Mutating a nanobody against a Mycoplasmatota sigma factor domain protein

The target was an RNA polymerase sigma factor 70 region 4 type 2 domain-containing protein from Mycoplasmatota.

Target sequence, possibly a single domain: MKDKKDIETVDYYVNLFEQYHNFLTQNQKQVFQLYFYEDLSYSEIAEVLATSRTAAYDTLKKCLNKLEKIASKM

Starting nanobody, numbered sequentially along the chain: QVQLQESGGGLVQAGGSLRLSCAVSGITFSSAMLYWYRQAPGKQRELVAIISSFGYQAYADSAKGRFTISRDNTKNTVYLQMDNLKPEDTAVYYCNARVLSLSYWGQGTQVTVSS

Folding the sequences together gives this model.
Amino acid sequence: MKDKKDIETVDYYVNLFEQYHNFLTQNQKQVFQLYFYEDLSYSEIAEVLATSRTAAYDTLKKCLNKLEKIASKM
Amino acid sequence: QVQLQESGGGLVQAGGSLRLSCAVSGITFSSAMLYWYRQAPGKQRELVAIISSFGYQAYADSAKGRFTISRDNTKNTVYLQMDNLKPEDTAVYYCNARVLSLSYWGQGTQVTVSS
Repeated sequence: MKDKKDIETVDYYVNLFEQYHNFLTQNQKQVFQLYFYEDLSYSEIAEVLATSRTAAYDTLKKCLNKLEKIASKM
Repeated sequence: QVQLQESGGGLVQAGGSLRLSCAVSGITFSSAMLYWYRQAPGKQRELVAIISSFGYQAYADSAKGRFTISRDNTKNTVYLQMDNLKPEDTAVYYCNARVLSLSYWGQGTQVTVSS
């Protein structure tokens, strides 16, 4: 079953990304865009980036945590 | 002074269509996240659609496949195309703009869908 992204979760993280994307690594930006903007699953992202599903998931988690950390310090 | 002005609401038969517009002034429109919300009588205001400054679009489940949000940065206007309208879509529709940490609301436009 594909992970469901409700509209409030999308609003929260897309808002943070559009404000703070310059603090992310290139890989974190790519995974965020594929997951949220292109609505890909972790398996699809792994295929696109020639990596594993676990690595895609870990990269997104680190990306989202970093965005939240930056927002909390502002 | 920031102003958001909705238009395009009205009375429509079920199955019909309406296009809402929201003209925005007093902010940097191209940088704004833009939203449509709605509030039916006796209910909480609910988010219907988002369009980001990058053009990314998202919809509430109740709106998917029937509603389309769009923006025209040359006219500083955000739109909501509403198709296949149902009586449960009856509500006051509000546009909302967010720039940085600031949020601005319109006064709302009434949409009434008759059976």

All structures and outcomes here were predicted rather than measured, and real binding may differ.

The first variant, S53G in the nanobody's CDR2, ranked lower than the starting design. S53 had hydrogen-bonded to target E18 through both backbone and side chain, and the glycine variant could not be placed reliably. Losing the hydroxyl and loosening the loop may both have contributed.

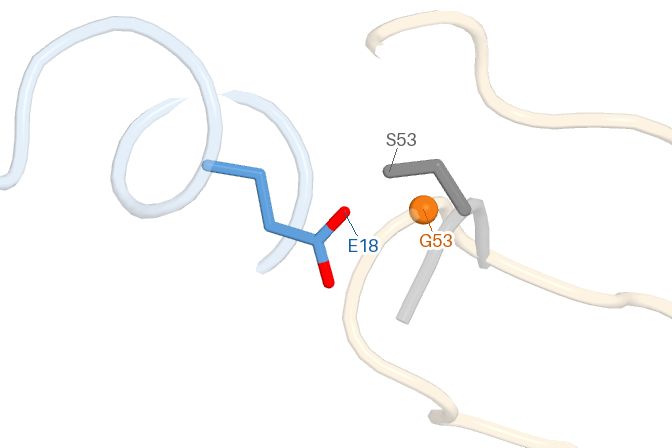
S53G beside target E18, with the old side chain in gray, the new one in orange and target residues in blue. Dashes in these pictures mark polar contacts in a single prediction; the text counts only contacts that most of the models share.

F54R, also in CDR2, ranked far lower. The phenylalanine had rested against target F17, E18, H21 and Y37, whereas arginine left the pose uncertain. A flexible, charged side chain probably suited this largely aromatic patch poorly, despite the nearby glutamate.

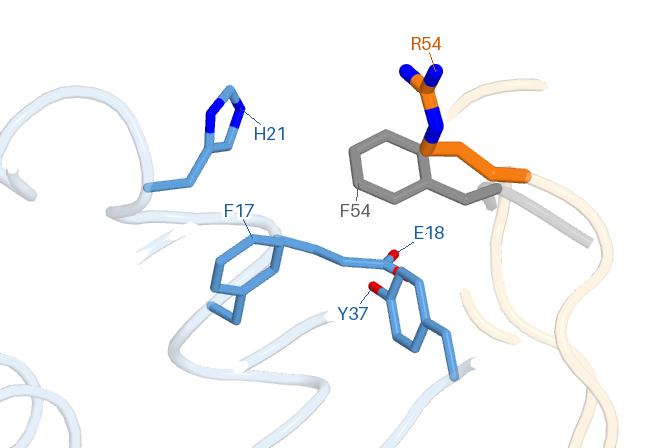
F54R laid onto the earlier design's pose, with target F17, E18, H21 and Y37.

L102D in CDR3 left the ranking essentially unchanged. Neither residue made a consistent contact with the target, which may be why the added charge was tolerated. The starting design remained the incumbent.

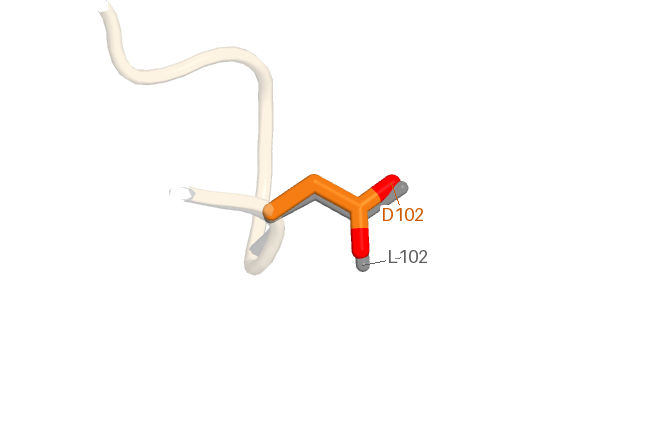
L102D, with no target residue close enough to be drawn.

With Y59S in CDR2, the modelled interface deteriorated. Y59 had only grazed target I7, yet the variant had no dependable pose. So small a contact did not explain the result, though the ring may have supported the nanobody's own structure.

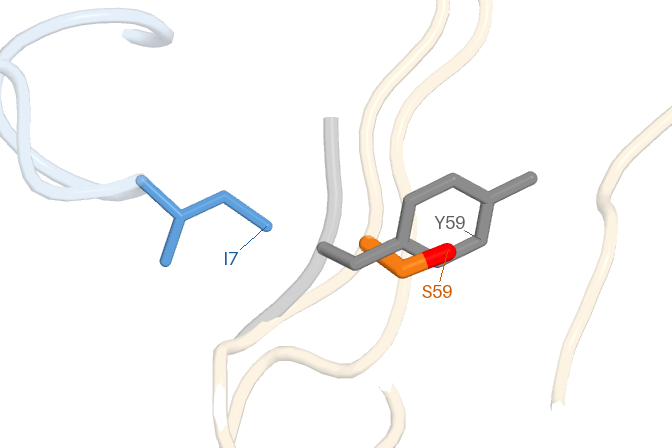
Y59S near target I7.

F54L ranked lower, and its placement on the target was uncertain. Leucine cost less than arginine had, suggesting that hydrophobicity helped against target F17, H21 and Y37 but could not fully replace a flat ring.

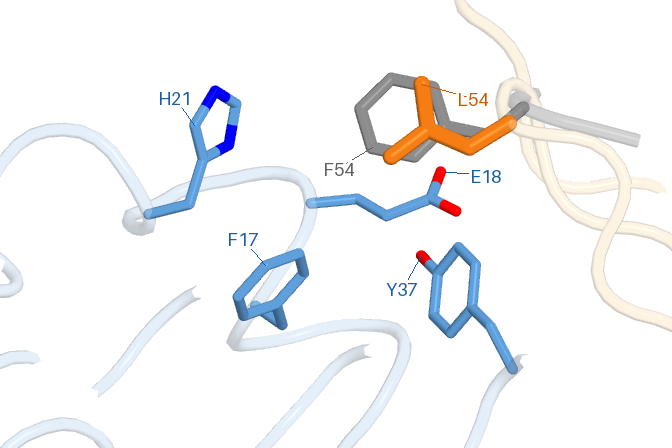
F54L with target F17, E18, H21 and Y37.

Y35R in CDR1 improved the modelled interface greatly and became the incumbent. The tyrosine had touched target D11 and hydrogen-bonded to it. Arginine formed a salt bridge there, while the binder's R98 lost its own salt bridge to D11. Framework residue L47 gained contacts with target E8 and D11, and CDR2 residue I50 with target V10. Position 35 seemed the better place from which to pair a positive charge with the aspartate.

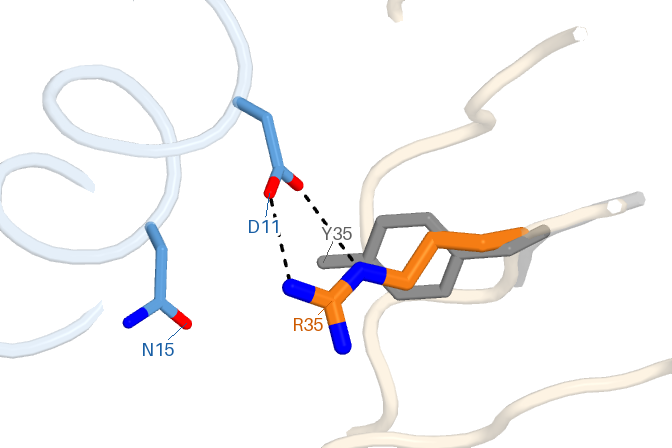
Y35R with target D11 and N15.

The CDR2 pair Y56N and Y59P ranked far below the new incumbent. Y56 had lain against target V10, V14, F36 and Y37 and hydrogen-bonded to the F36 backbone, while Y59 had only brushed I7. No reliable pose emerged. Asparagine offered less nonpolar surface and proline may have distorted the backbone, but their effects could not be separated.

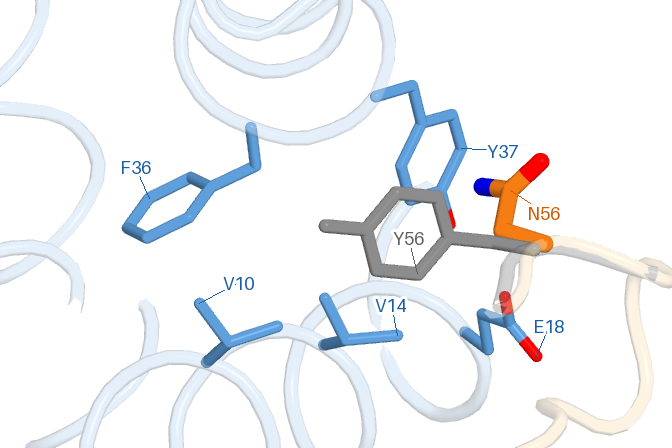
Y56N laid onto the earlier design's pose, with target V10, V14, E18, F36 and Y37.

M33Q in CDR1 ranked higher and was carried forward with R35. Methionine had contacted target D11, V14 and N15. Glutamine kept the N15 contact and hydrogen-bonded to both the backbone and side chain of D11. An amide apparently matched this polar stretch of helix better, even though the V14 contact went and binder F54 lost touch with target Y37.

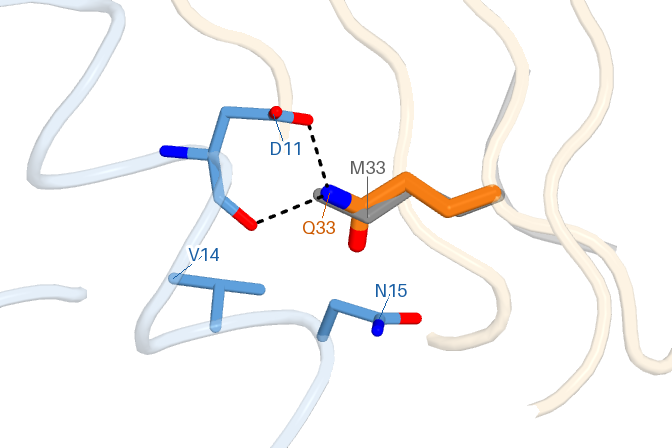
M33Q with target D11, V14 and N15.

Y59F ranked level with the incumbent and was not kept. Phenylalanine skimmed target I7 as tyrosine had, and binder F54 regained its contact with target Y37. Set beside the serine result, this suggested that the ring at position 59 mattered more than its hydroxyl.

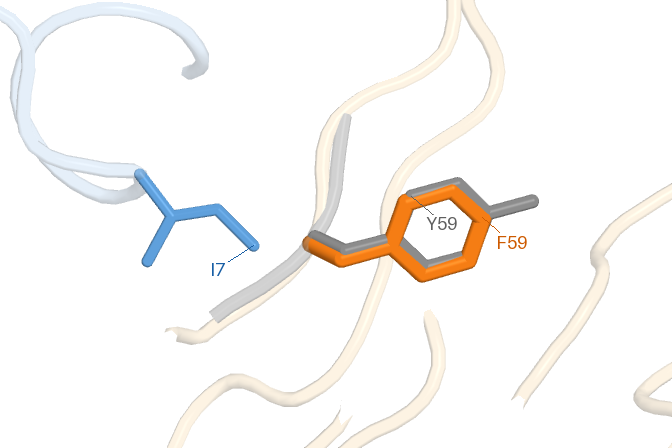
Y59F near target I7.

The modelled interface deteriorated with F54Y. Tyrosine retained the backbone hydrogen bond and packing contact with target E18, reached Y37 and added a hydrogen bond to H21, while binder L47 lost target E8. These contacts did not clearly explain the decline. Possibly the new hydrogen bond failed to repay the cost of taking a hydroxyl out of water.

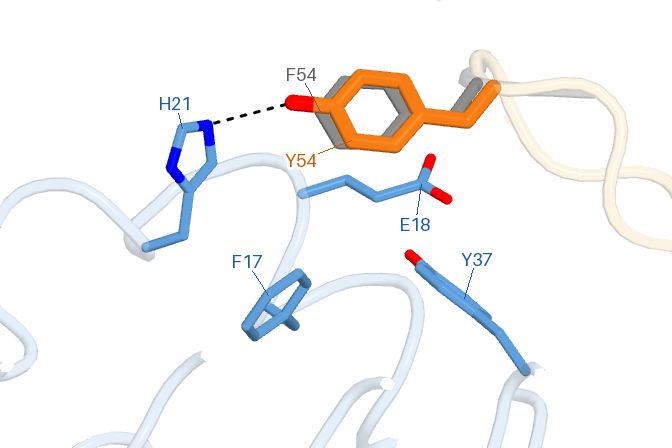
F54Y with target F17, E18, H21 and Y37.

S52T combined with F54Y ranked far lower. Both original CDR2 residues had hydrogen-bonded to target E18, F54 through its backbone, and the double variant could not be positioned with confidence. Because F54Y alone had cost less, threonine appeared to add harm in this pairing, perhaps because its extra methyl group crowded the approach to E18.

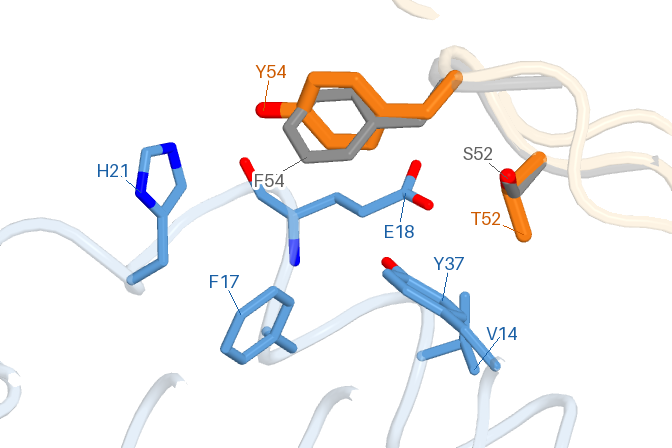
S52T and F54Y laid onto the earlier design's pose, with target V14, F17, E18, H21 and Y37.

A58L in CDR2 made the modelled interface deteriorate sharply. Alanine had lightly touched target I7 and V10, and with leucine the pose became unreliable. Although those neighbours were hydrophobic, there was probably too little room for a larger side chain.

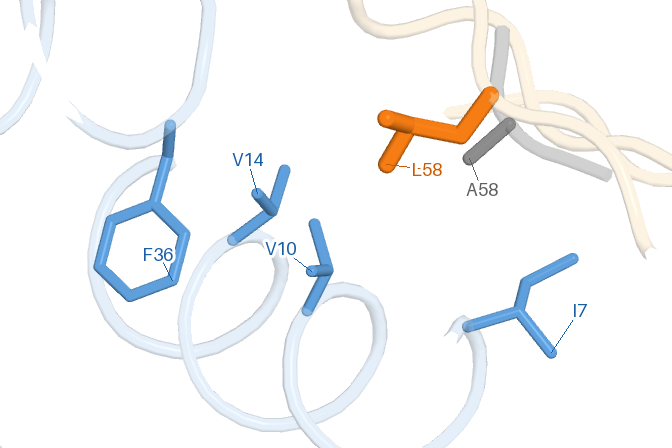
A58L with target I7, V10, V14 and F36.

Y56S ranked far lower. Tyrosine had covered target V10, V14 and Y37 and hydrogen-bonded to the F36 backbone, while serine gave no trustworthy pose. As a single mutation, it suggested that a small polar residue could not serve this hydrophobic patch.

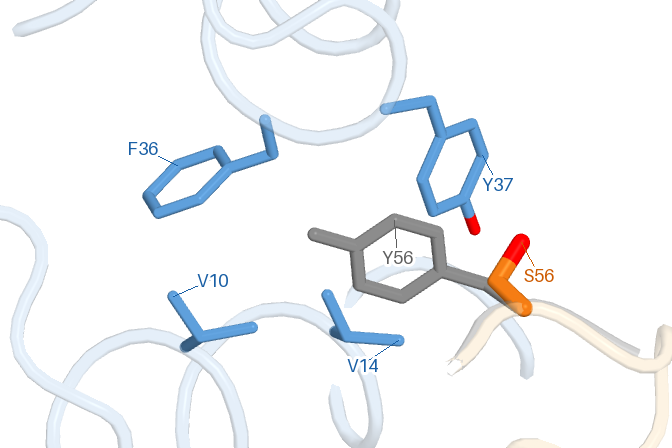
Y56S laid onto the earlier design's pose, with target V10, V14, F36 and Y37.

Together, S52I and Y56L also ranked far below the incumbent. They removed the serine hydroxyl that had bonded to target E18 and the tyrosine that had met V10, V14, F36 and Y37, leaving the placement in doubt. A branched residue at 52 may again have fitted badly, but this variant alone could not assign the blame.

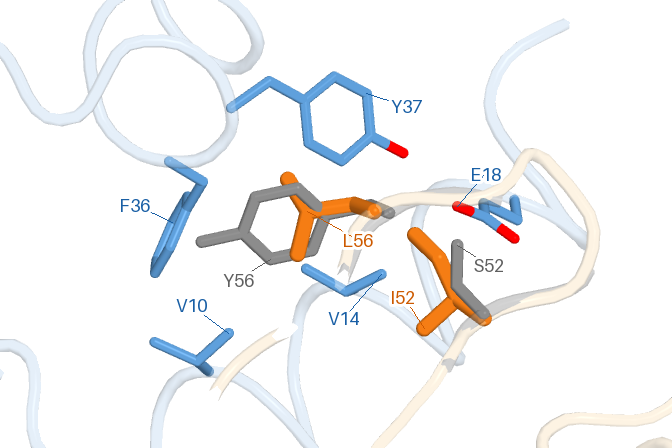
S52I and Y56L laid onto the earlier design's pose, with target V10, V14, E18, F36 and Y37.

Q33P lowered the ranking. Proline lost the glutamine's hydrogen bonds to target D11 and only brushed N15, although binder R35 gained a packing contact with D11. Proline cannot donate a hydrogen bond, so the result fitted the idea that the amide was what favored glutamine here.

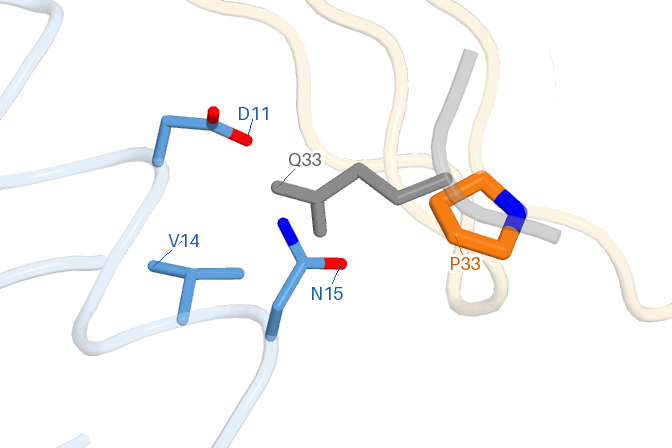
Q33P with target D11, V14 and N15.

L100R in CDR3 made no appreciable difference to the ranking and was not retained. Arginine still lay against target Q19 but lacked the backbone hydrogen bond that leucine had made to it. Neither that bond nor the leucine side chain appeared essential.

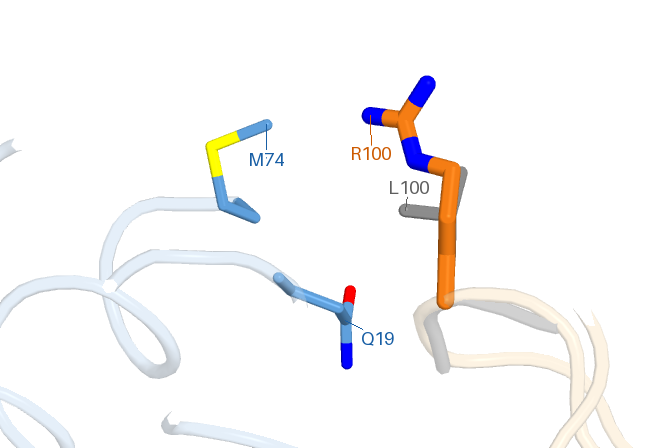
L100R with target Q19 and M74.

With R98L in CDR3, the modelled interface improved, giving a new incumbent. Both residues leaned on target N15, and binder L47 lost its contact with target E8, so the contacts offered no clear reason. R98 had given up its salt bridge to D11 when R35 arrived, and removing a charge left without that partner may have helped.

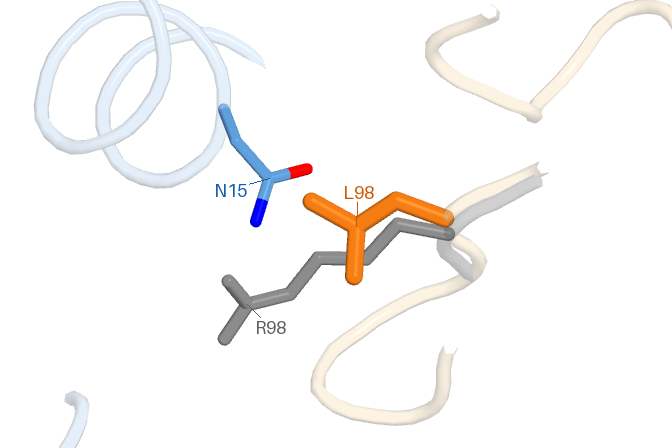
R98L beside target N15.

Y56L with L100G ranked higher, and both were kept. L56 sat against target F36 and Y37, without the tyrosine's contacts to V10 and V14 or its hydrogen bond to the F36 backbone. G100 kept a backbone hydrogen bond to target N15 but no longer engaged Q19. Binder A58 settled against target V10, and S53 lost its side-chain hydrogen bond to E18. Neither mutation could be credited alone. Leucine was evidently acceptable at 56 in this background, which pointed toward S52I as the likelier problem in the earlier pair.

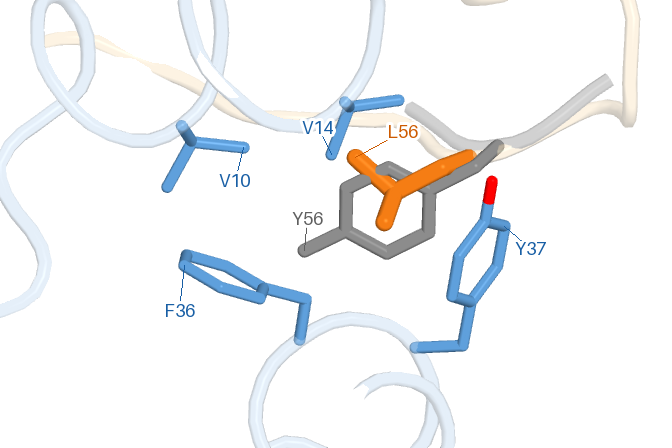
Y56L with target V10, V14, F36 and Y37.

The best design carried M33Q, Y35R, Y56L, R98L and L100G. It ranked far higher than the start, and its interface was predicted with confidence.

Final sequence: QVQLQESGGGLVQAGGSLRLSCAVSGITFSSAQLRWYRQAPGKQRELVAIISSFGLQAYADSAKGRFTISRDNTKNTVYLQMDNLKPEDTAVYYCNALVGSLSYWGQGTQVTVSS

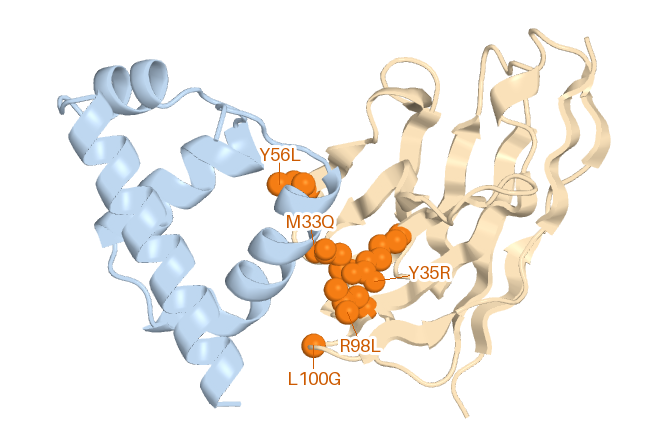
The whole final complex, with the target in pale blue, the binder in pale orange and side chains that differ from the start as orange spheres.

Overall, the predictions favored a binder anchored on two acidic target residues, D11 and E18. D11 was best served by arginine at binder position 35 for a salt bridge and glutamine at 33 for hydrogen bonds. E18 was held by the hydroxyl of S52 and the backbone of S53 and F54. Around these anchors, the predictions favored nonpolar side chains of the right size: phenylalanine at 54 against target H21 and Y37, leucine or tyrosine at 56 against F36 and Y37, and a small alanine at 58 beside V10. Binder L47 and I50, never mutated, together covered target I7, V10 and D11. In CDR3, L98 and the backbone of G100 met target N15, and the positive charge at 98 was better removed once R35 was present.

The predictions disfavored proline at 33, glycine at 53, arginine, leucine or tyrosine at 54, a small polar residue at 56, added bulk at 58 and loss of the ring at 59. Branched residues at 52 also looked unfavorable, though they were tried only alongside other mutations.